Shaping a nanobody against an Escherichia coli GIY-YIG nuclease family protein

The target is a GIY-YIG nuclease family protein from Escherichia coli, possibly a single domain of it. The binder is a 119-residue nanobody.

Target sequence: MKQQYLYLVYAVNRHTGNNAIKLGFTTNPSQRLQQLCKRNKHWQYSAMAVFKHPTKNYVKDDEQRIHEHFKRDRISSSYSFSESPTEHYNSYIDVDIFNTLIKLGYEWVNAPIQQQVPQSAMFEWC

Starting nanobody sequence: QVQLVESGGGLVQAGGSLRLSCAASGITSRINARGWYRQAPGKERELVAGITIEEGTTYYADSVKGRFTISRDNAKNTVYLQMNSLKPEDTAVYYCAALALGGLLREYWGQGTQVTVSS

This is the structural model for those sequences.
Amino acid sequence: MKQQYLYLVYAVNRHTGNNAIKLGFTTNPSQRLQQLCKRNKHWQYSAMAVFKHPTKNYVKDDEQRIHEHFKRDRISSSYSFSESPTEHYNSYIDVDIFNTLIKLGYEWVNAPIQQQVPQSAMFEWC
Amino acid sequence: QVQLVESGGGLVQAGGSLRLSCAASGITSRINARGWYRQAPGKERELVAGITIEEGTTYYADSVKGRFTISRDNAKNTVYLQMNSLKPEDTAVYYCAALALGGLLREYWGQGTQVTVSS
Repeated sequence: MKQQYLYLVYAVNRHTGNNAIKLGFTTNPSQRLQQLCKRNKHWQYSAMAVFKHPTKNYVKDDEQRIHEHFKRDRISSSYSFSESPTEHYNSYIDVDIFNTLIKLGYEWVNAPIQQQVPQSAMFEWC
Repeated sequence: QVQLVESGGGLVQAGGSLRLSCAASGITSRINARGWYRQAPGKERELVAGITIEEGTTYYADSVKGRFTISRDNAKNTVYLQMNSLKPEDTAVYYCAALALGGLLREYWGQGTQVTVSS
């Protein structure tokens, strides 16, 4: 089984301008970010943090546990008409989700891109 | 608004020890994790060790477990990497990093410090 990762990604609602974070899983973080940037007409994504479990290759169950734990913090919006409902949360709980990931044994492994960083401090992932 | 300054790198013989320091200055209240990464010539940058600020939970790459220890001094806003039983394959530029959360995801990086382990 391929290594699965959990990720947090910063998002802005294209319709409302509201800020959010998305929690998801993937076997390929770089490809997932590209897909998110190109394929979502409701959310503009940027700034992904990636997490790996040192002994688990399968992390989907942990993702589901986190979604269930934070379900009261989901964004409810009239503009959430996505064909695939997404797990977007108010951005202020990013610390709580991060701490939960660490308690579950995940490691932050998002290494910076090795190149000349632009004048801005943040990479534009999209 | 966060600056990270590494120190403590240098040349050491195999089996030796070094202690790296990473002092943080600026607005540090949103920093939730600190860590050390390294990059050897021709290789991708890799995680070495990390620590969560609120809970103090530590984690390590398999290649350094039992030899390296990350720790912190909150009064000085400083994290340390104690590197024992150094091997030539530990030779790399070591970067400290910080992850800030709280509604905006920001990564901060130091300039790097060279660690060279000779046989």

Numbering runs sequentially along each chain, without an antibody scheme. The site combines a helical face of the target (D94, V95, F98, N99, I102, K103), nearby strands (Y10, A47, A49, F51) and a loop carrying E107 and W108. Initially, the nanobody's CDR1 rests against the helix, CDR2 forms a salt bridge with it, and CDR3 spans helix, strands and loop. All structures and outcomes here are computed, and none has been tested experimentally.

Every mutation is in the nanobody, and each variant is compared with the working design, the best one so far.

A33W, in CDR1, is predicted to stabilize the complex. Alanine touches only target F98, whereas tryptophan also reaches I102 and W108, probably filling space over a hydrophobic patch. Binder E55 and Y59 gain hydrogen bonds as well, though binder T57 leaves target I102. W33 joins the working design.

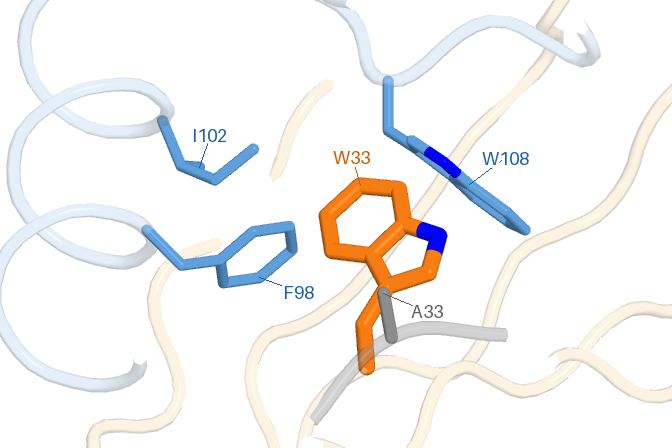
A33W beside target F98, I102 and W108, with the old side chain gray, the new one orange and target residues blue. Dashes in these pictures mark polar contacts in a single prediction; the description keeps to bonds found in a majority of the models.

G102S, in CDR3, is disfavored by the calculation. The glycine backbone hydrogen-bonds to target D94, while serine loses that bond and only grazes Y10 and D94. The loop may need a backbone shape that glycine adopts more easily.

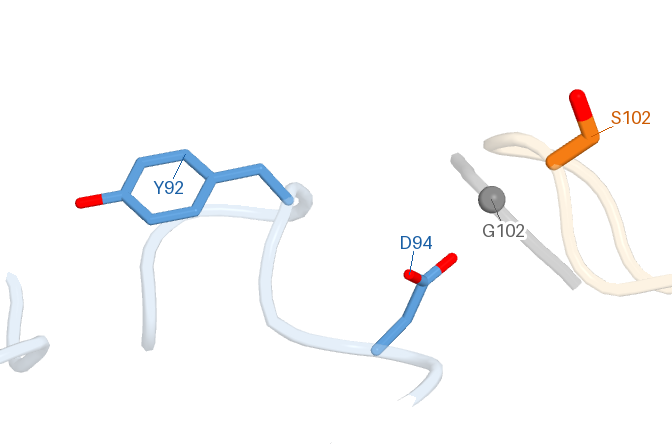
G102S with target Y92 and D94.

L105T, further along CDR3, is predicted to destabilize the complex. Leucine lies against target Y10, A47 and A49. Threonine keeps only A47, adding a hydrogen bond to its backbone, and binder G103 loses its bond to target D94. The new polar contact seems poor compensation for the lost hydrophobic cover.

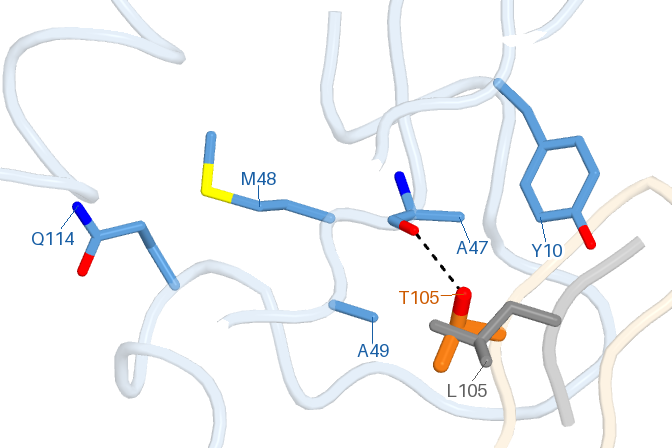
L105T with target Y10, A47 and A49.

G103F leaves the predicted stability essentially unchanged. Both backbone bonds to target D94, from binder positions 102 and 103, disappear. In exchange, the ring meets target V12 and binder G102 bonds to target Y10. These changes may roughly cancel, and the working design keeps glycine.

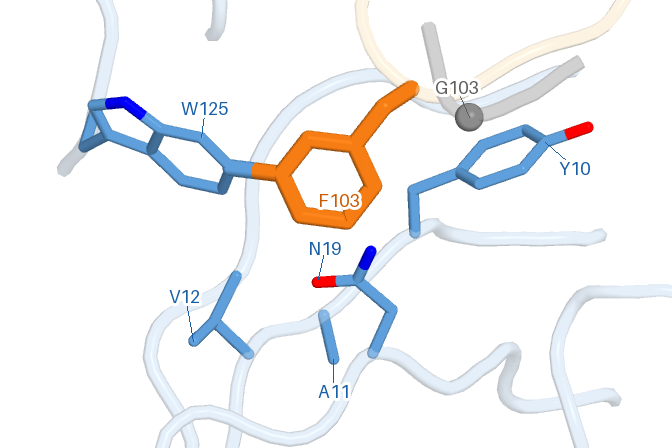
G103F with target Y10, V12 and N19, the old binder laid onto the new pose.

The calculation favors L105W. Tryptophan retains leucine's contacts with target Y10 and A49, gives up A47, and adds F51, F98 and W108. Its broad ring appears to suit this aromatic cluster, where strands, helix and loop meet. Although binder W33 loses target I102, the mutation is carried forward.

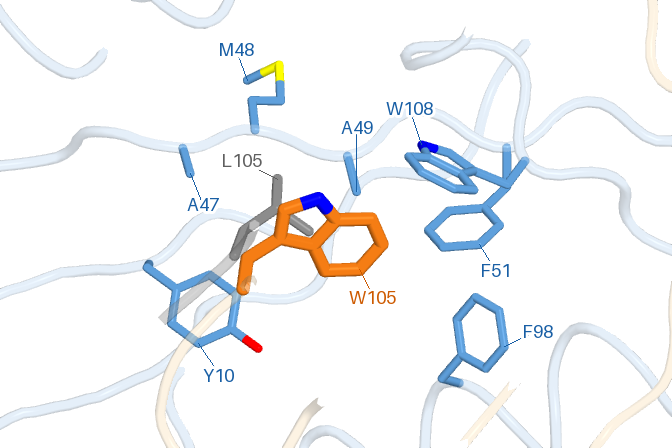
L105W among target Y10, A49, F51, F98 and W108.

W105A is predicted to make the complex less stable. Of tryptophan's partners, alanine keeps only target Y10, picking up F123 as the pose shifts. Together with the threonine result, this suggests that the position needs a large hydrophobic side chain.

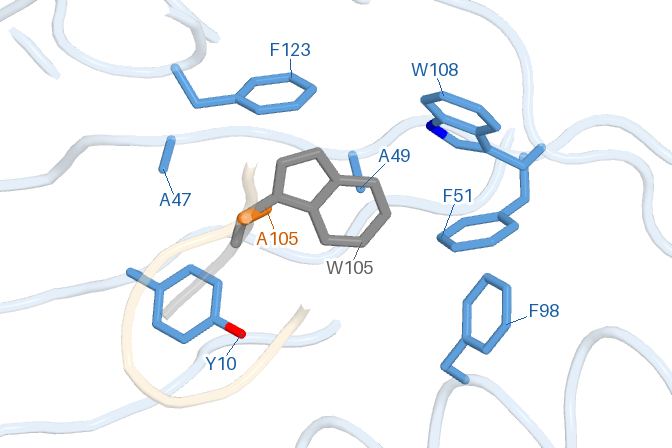
W105A with target Y10, F51, F98, W108 and F123.

In CDR2, E55D is strongly disfavored. Glutamate rests on target N99 and forms a salt bridge with K103. Aspartate, one carbon shorter, keeps the bridge but loses N99. The nanobody shifts, and binder W105 and W109 both leave target W108. Preserving the bridge with a shorter side chain may pull the rest of the interface out of place.

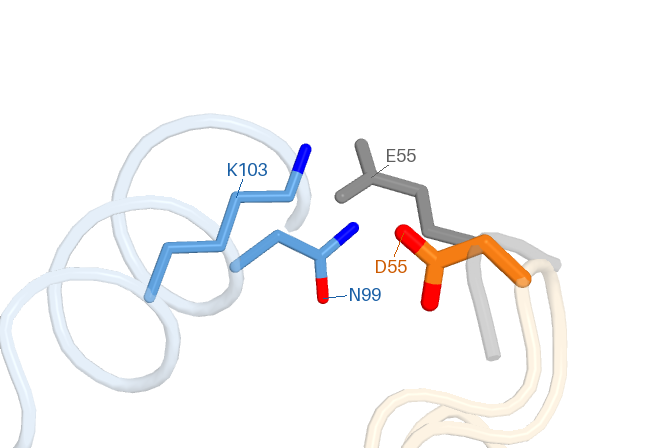
E55D with target N99 and K103.

Y59H, also in CDR2, is predicted to stabilize the complex. Like tyrosine, histidine both contacts and hydrogen-bonds to target E107, but it also touches target G105. Framework residue Y37 gains packing against target W108. The smaller ring perhaps sits more snugly against this loop, and H59 enters the working design.

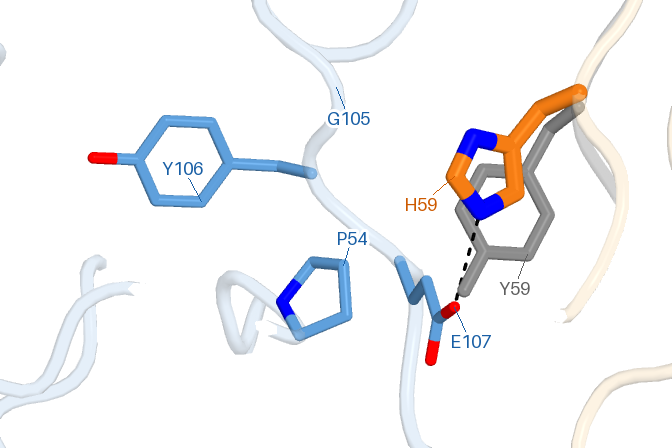
Y59H with target P54, G105 and E107.

G103E is predicted to destabilize the complex greatly. Glutamate trades glycine's backbone bond to target D94 for a hydrogen bond to N19. The pose moves, and binder W105 and W109 lose target W108. Repulsion from the acidic D94 could contribute.

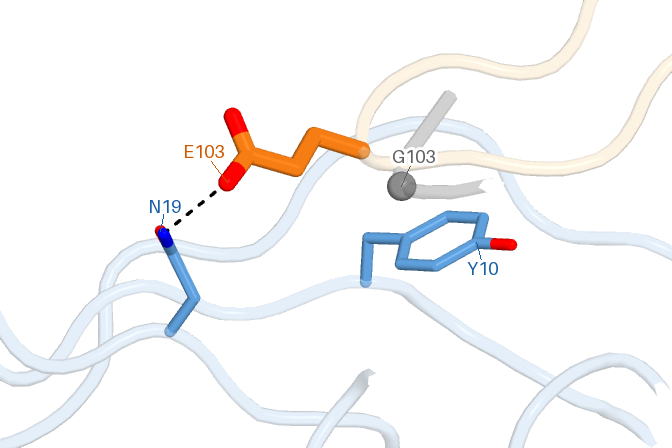
G103E with target Y10 and N19, the old binder laid onto the new pose.

The calculation also strongly disfavors G103D. Aspartate loses the bond to target D94 and merely brushes Y10 and N19. Again the nanobody shifts and its W105 leaves target W108, so shortening the acid offers no rescue.

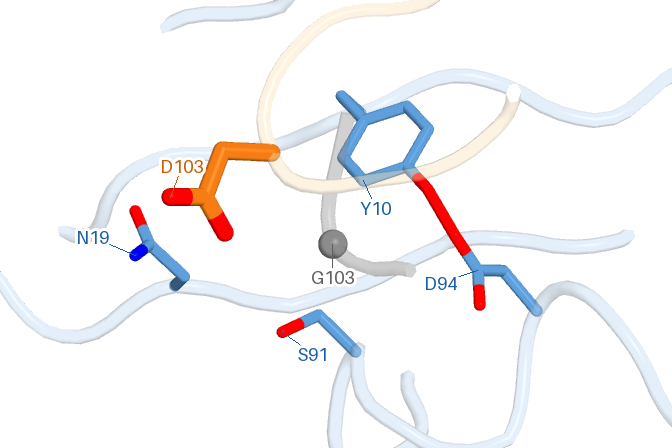
G103D with target Y10, N19, S91 and D94.

G103P brings a large predicted destabilization. Proline meets target Y10 and N19, but it has no backbone NH to donate, and the D94 bond disappears. In the altered pose, binder W105 loses target F98. Since proline is neutral, charge cannot be the whole story here.

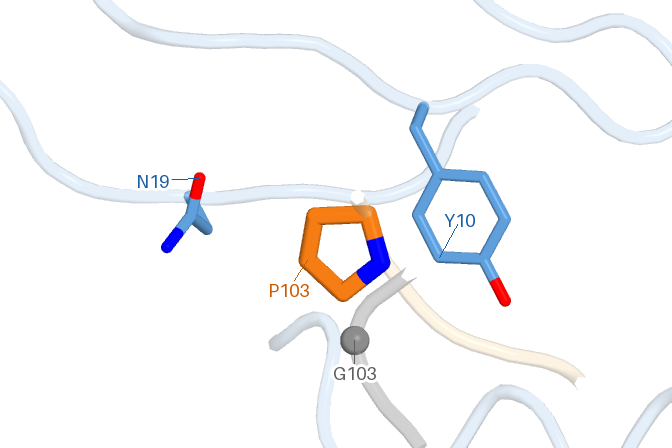
G103P with target Y10 and N19, the old binder laid onto the new pose.

L101I, in CDR3, is disfavored. Isoleucine keeps leucine's contacts with target V95 and F98 and adds D94, so the contacts do not explain the result. Branching closer to the backbone might strain the loop.

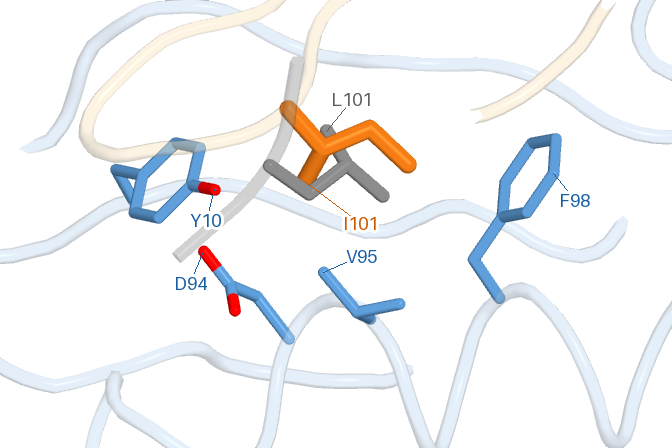
L101I with target D94, V95 and F98.

With L104S, the calculation shows no real preference. Leucine and serine each make only glancing contact with target Y10 and D94, suggesting that this CDR3 side chain contributes little. The working design retains leucine.

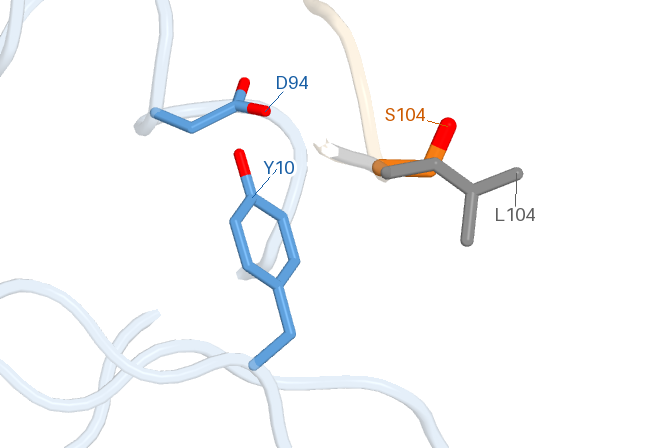
L104S with target Y10 and D94.

L104P is predicted to destabilize the complex. Proline makes no lasting contact with the target, and its neighbors suffer: binder G103 loses its bond to target D94, and binder W105 moves from target F98 and W108 toward L8 and V9. As serine is tolerated, the likely cause is proline's constraint on the backbone.

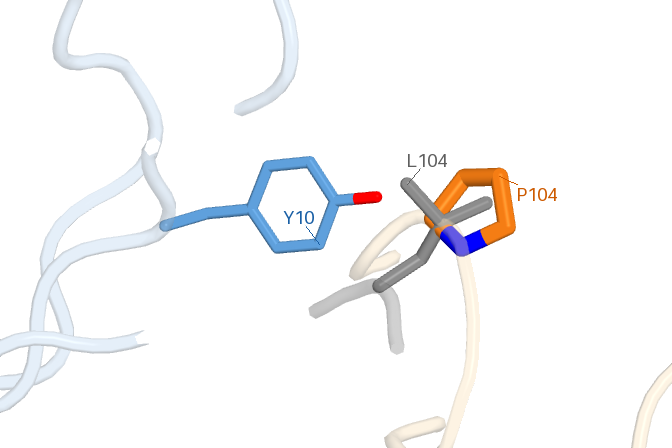
L104P with target Y10.

L99M, in CDR3, is heavily disfavored by the calculation. Methionine touches target F98 and W108 just as leucine does, but binder W105 loses W108. Leucine's compact, branched shape may help organize this cluster, although the contacts hardly account for so large an effect.

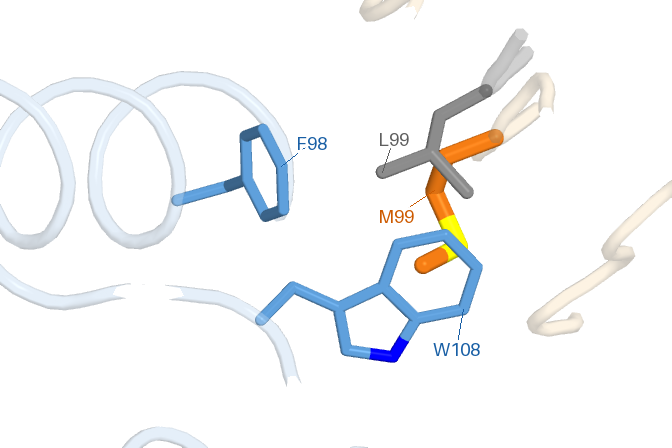
L99M with target F98 and W108.

For G103Q, the prediction is a much less stable complex. Glutamine reaches target Y10, N19 and M122 and hydrogen-bonds to the backbone of A11. However, the pose shifts, both backbone bonds to target D94 vanish, and binder W105 loses target Y10. The added contacts seem to come at the expense of the loop's seating.

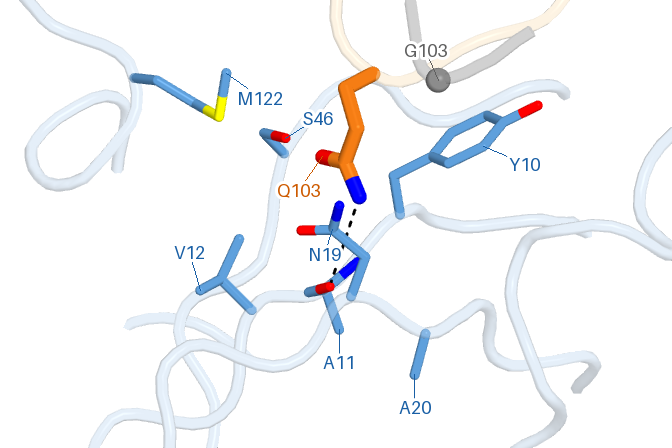
G103Q with target Y10, A11, N19 and M122, the old binder laid onto the new pose.

G103N is strongly disfavored too. Asparagine bonds to target Y10 and S91 and touches N19, while its position's bond to D94 is lost and binder N32 leaves target V95. Every substitution tried here forfeits that D94 bond. Only phenylalanine breaks even, possibly through its hydrophobic contact with target V12, though it was tried before W105 and H59 were present.

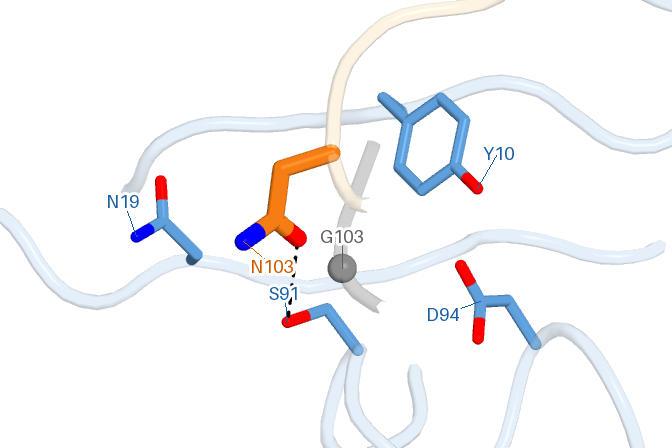
G103N with target Y10, N19, S91 and D94.

E107N, in the nanobody's CDR3, is predicted to destabilize the complex markedly. Asparagine keeps glutamate's contact with target W108 and adds M122 and F123, but the pose changes. Binder G103 loses its bond to target D94, and binder W105 loses target A49 and F98. The glutamate may help position the loop, though its single contact does not reveal how.

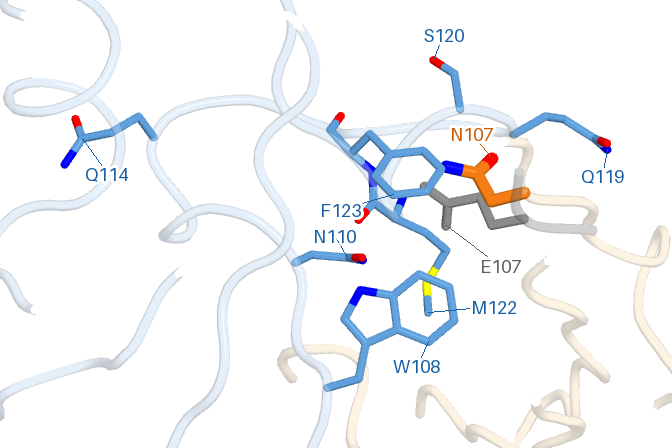
E107N with target W108, N110, M122 and F123.

The best design overall is A33W/Y59H/L105W. The calculation favors it by a wide margin over the start, with moderate confidence in the modelled interface.

Final nanobody sequence: QVQLVESGGGLVQAGGSLRLSCAASGITSRINWRGWYRQAPGKERELVAGITIEEGTTHYADSVKGRFTISRDNAKNTVYLQMNSLKPEDTAVYYCAALALGGLWREYWGQGTQVTVSS

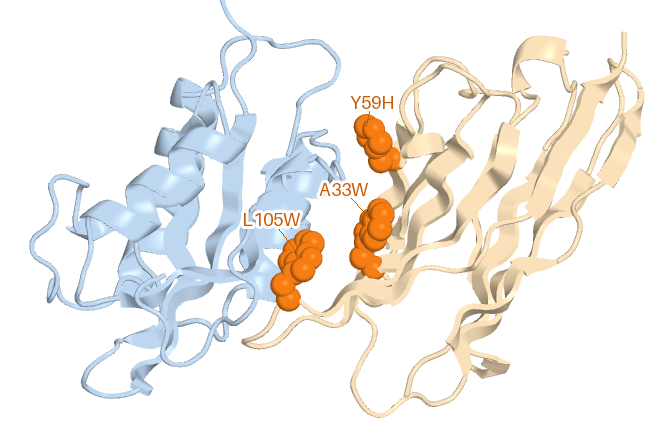
The final complex, with the target pale blue, the binder pale orange and side chains that differ from the start as orange spheres.

For this target, the predictions favor thorough coverage of the aromatic surface around its F98 and W108. On the binder, that means tryptophan at 33 and at 105, the latter also reaching target Y10, A49 and F51, supported by leucines at 99 and 101. Around this core, they favor glutamate at 55 to reach target K103, histidine at 59 against target E107, and glutamate at binder position 107 beside target W108. Glycines at binder positions 102 and 103 preserve the backbone bonds to target D94, while 104 tolerates serine.

The predictions argue against a small side chain at binder position 105, serine at 102, acids or amides at 103, and proline at 103 or 104. Even the conservative E55D, L99M and L101I are disfavored. New contacts tend not to pay off in these models when they displace binder W105 from the aromatic cluster or pull CDR3 away from target D94.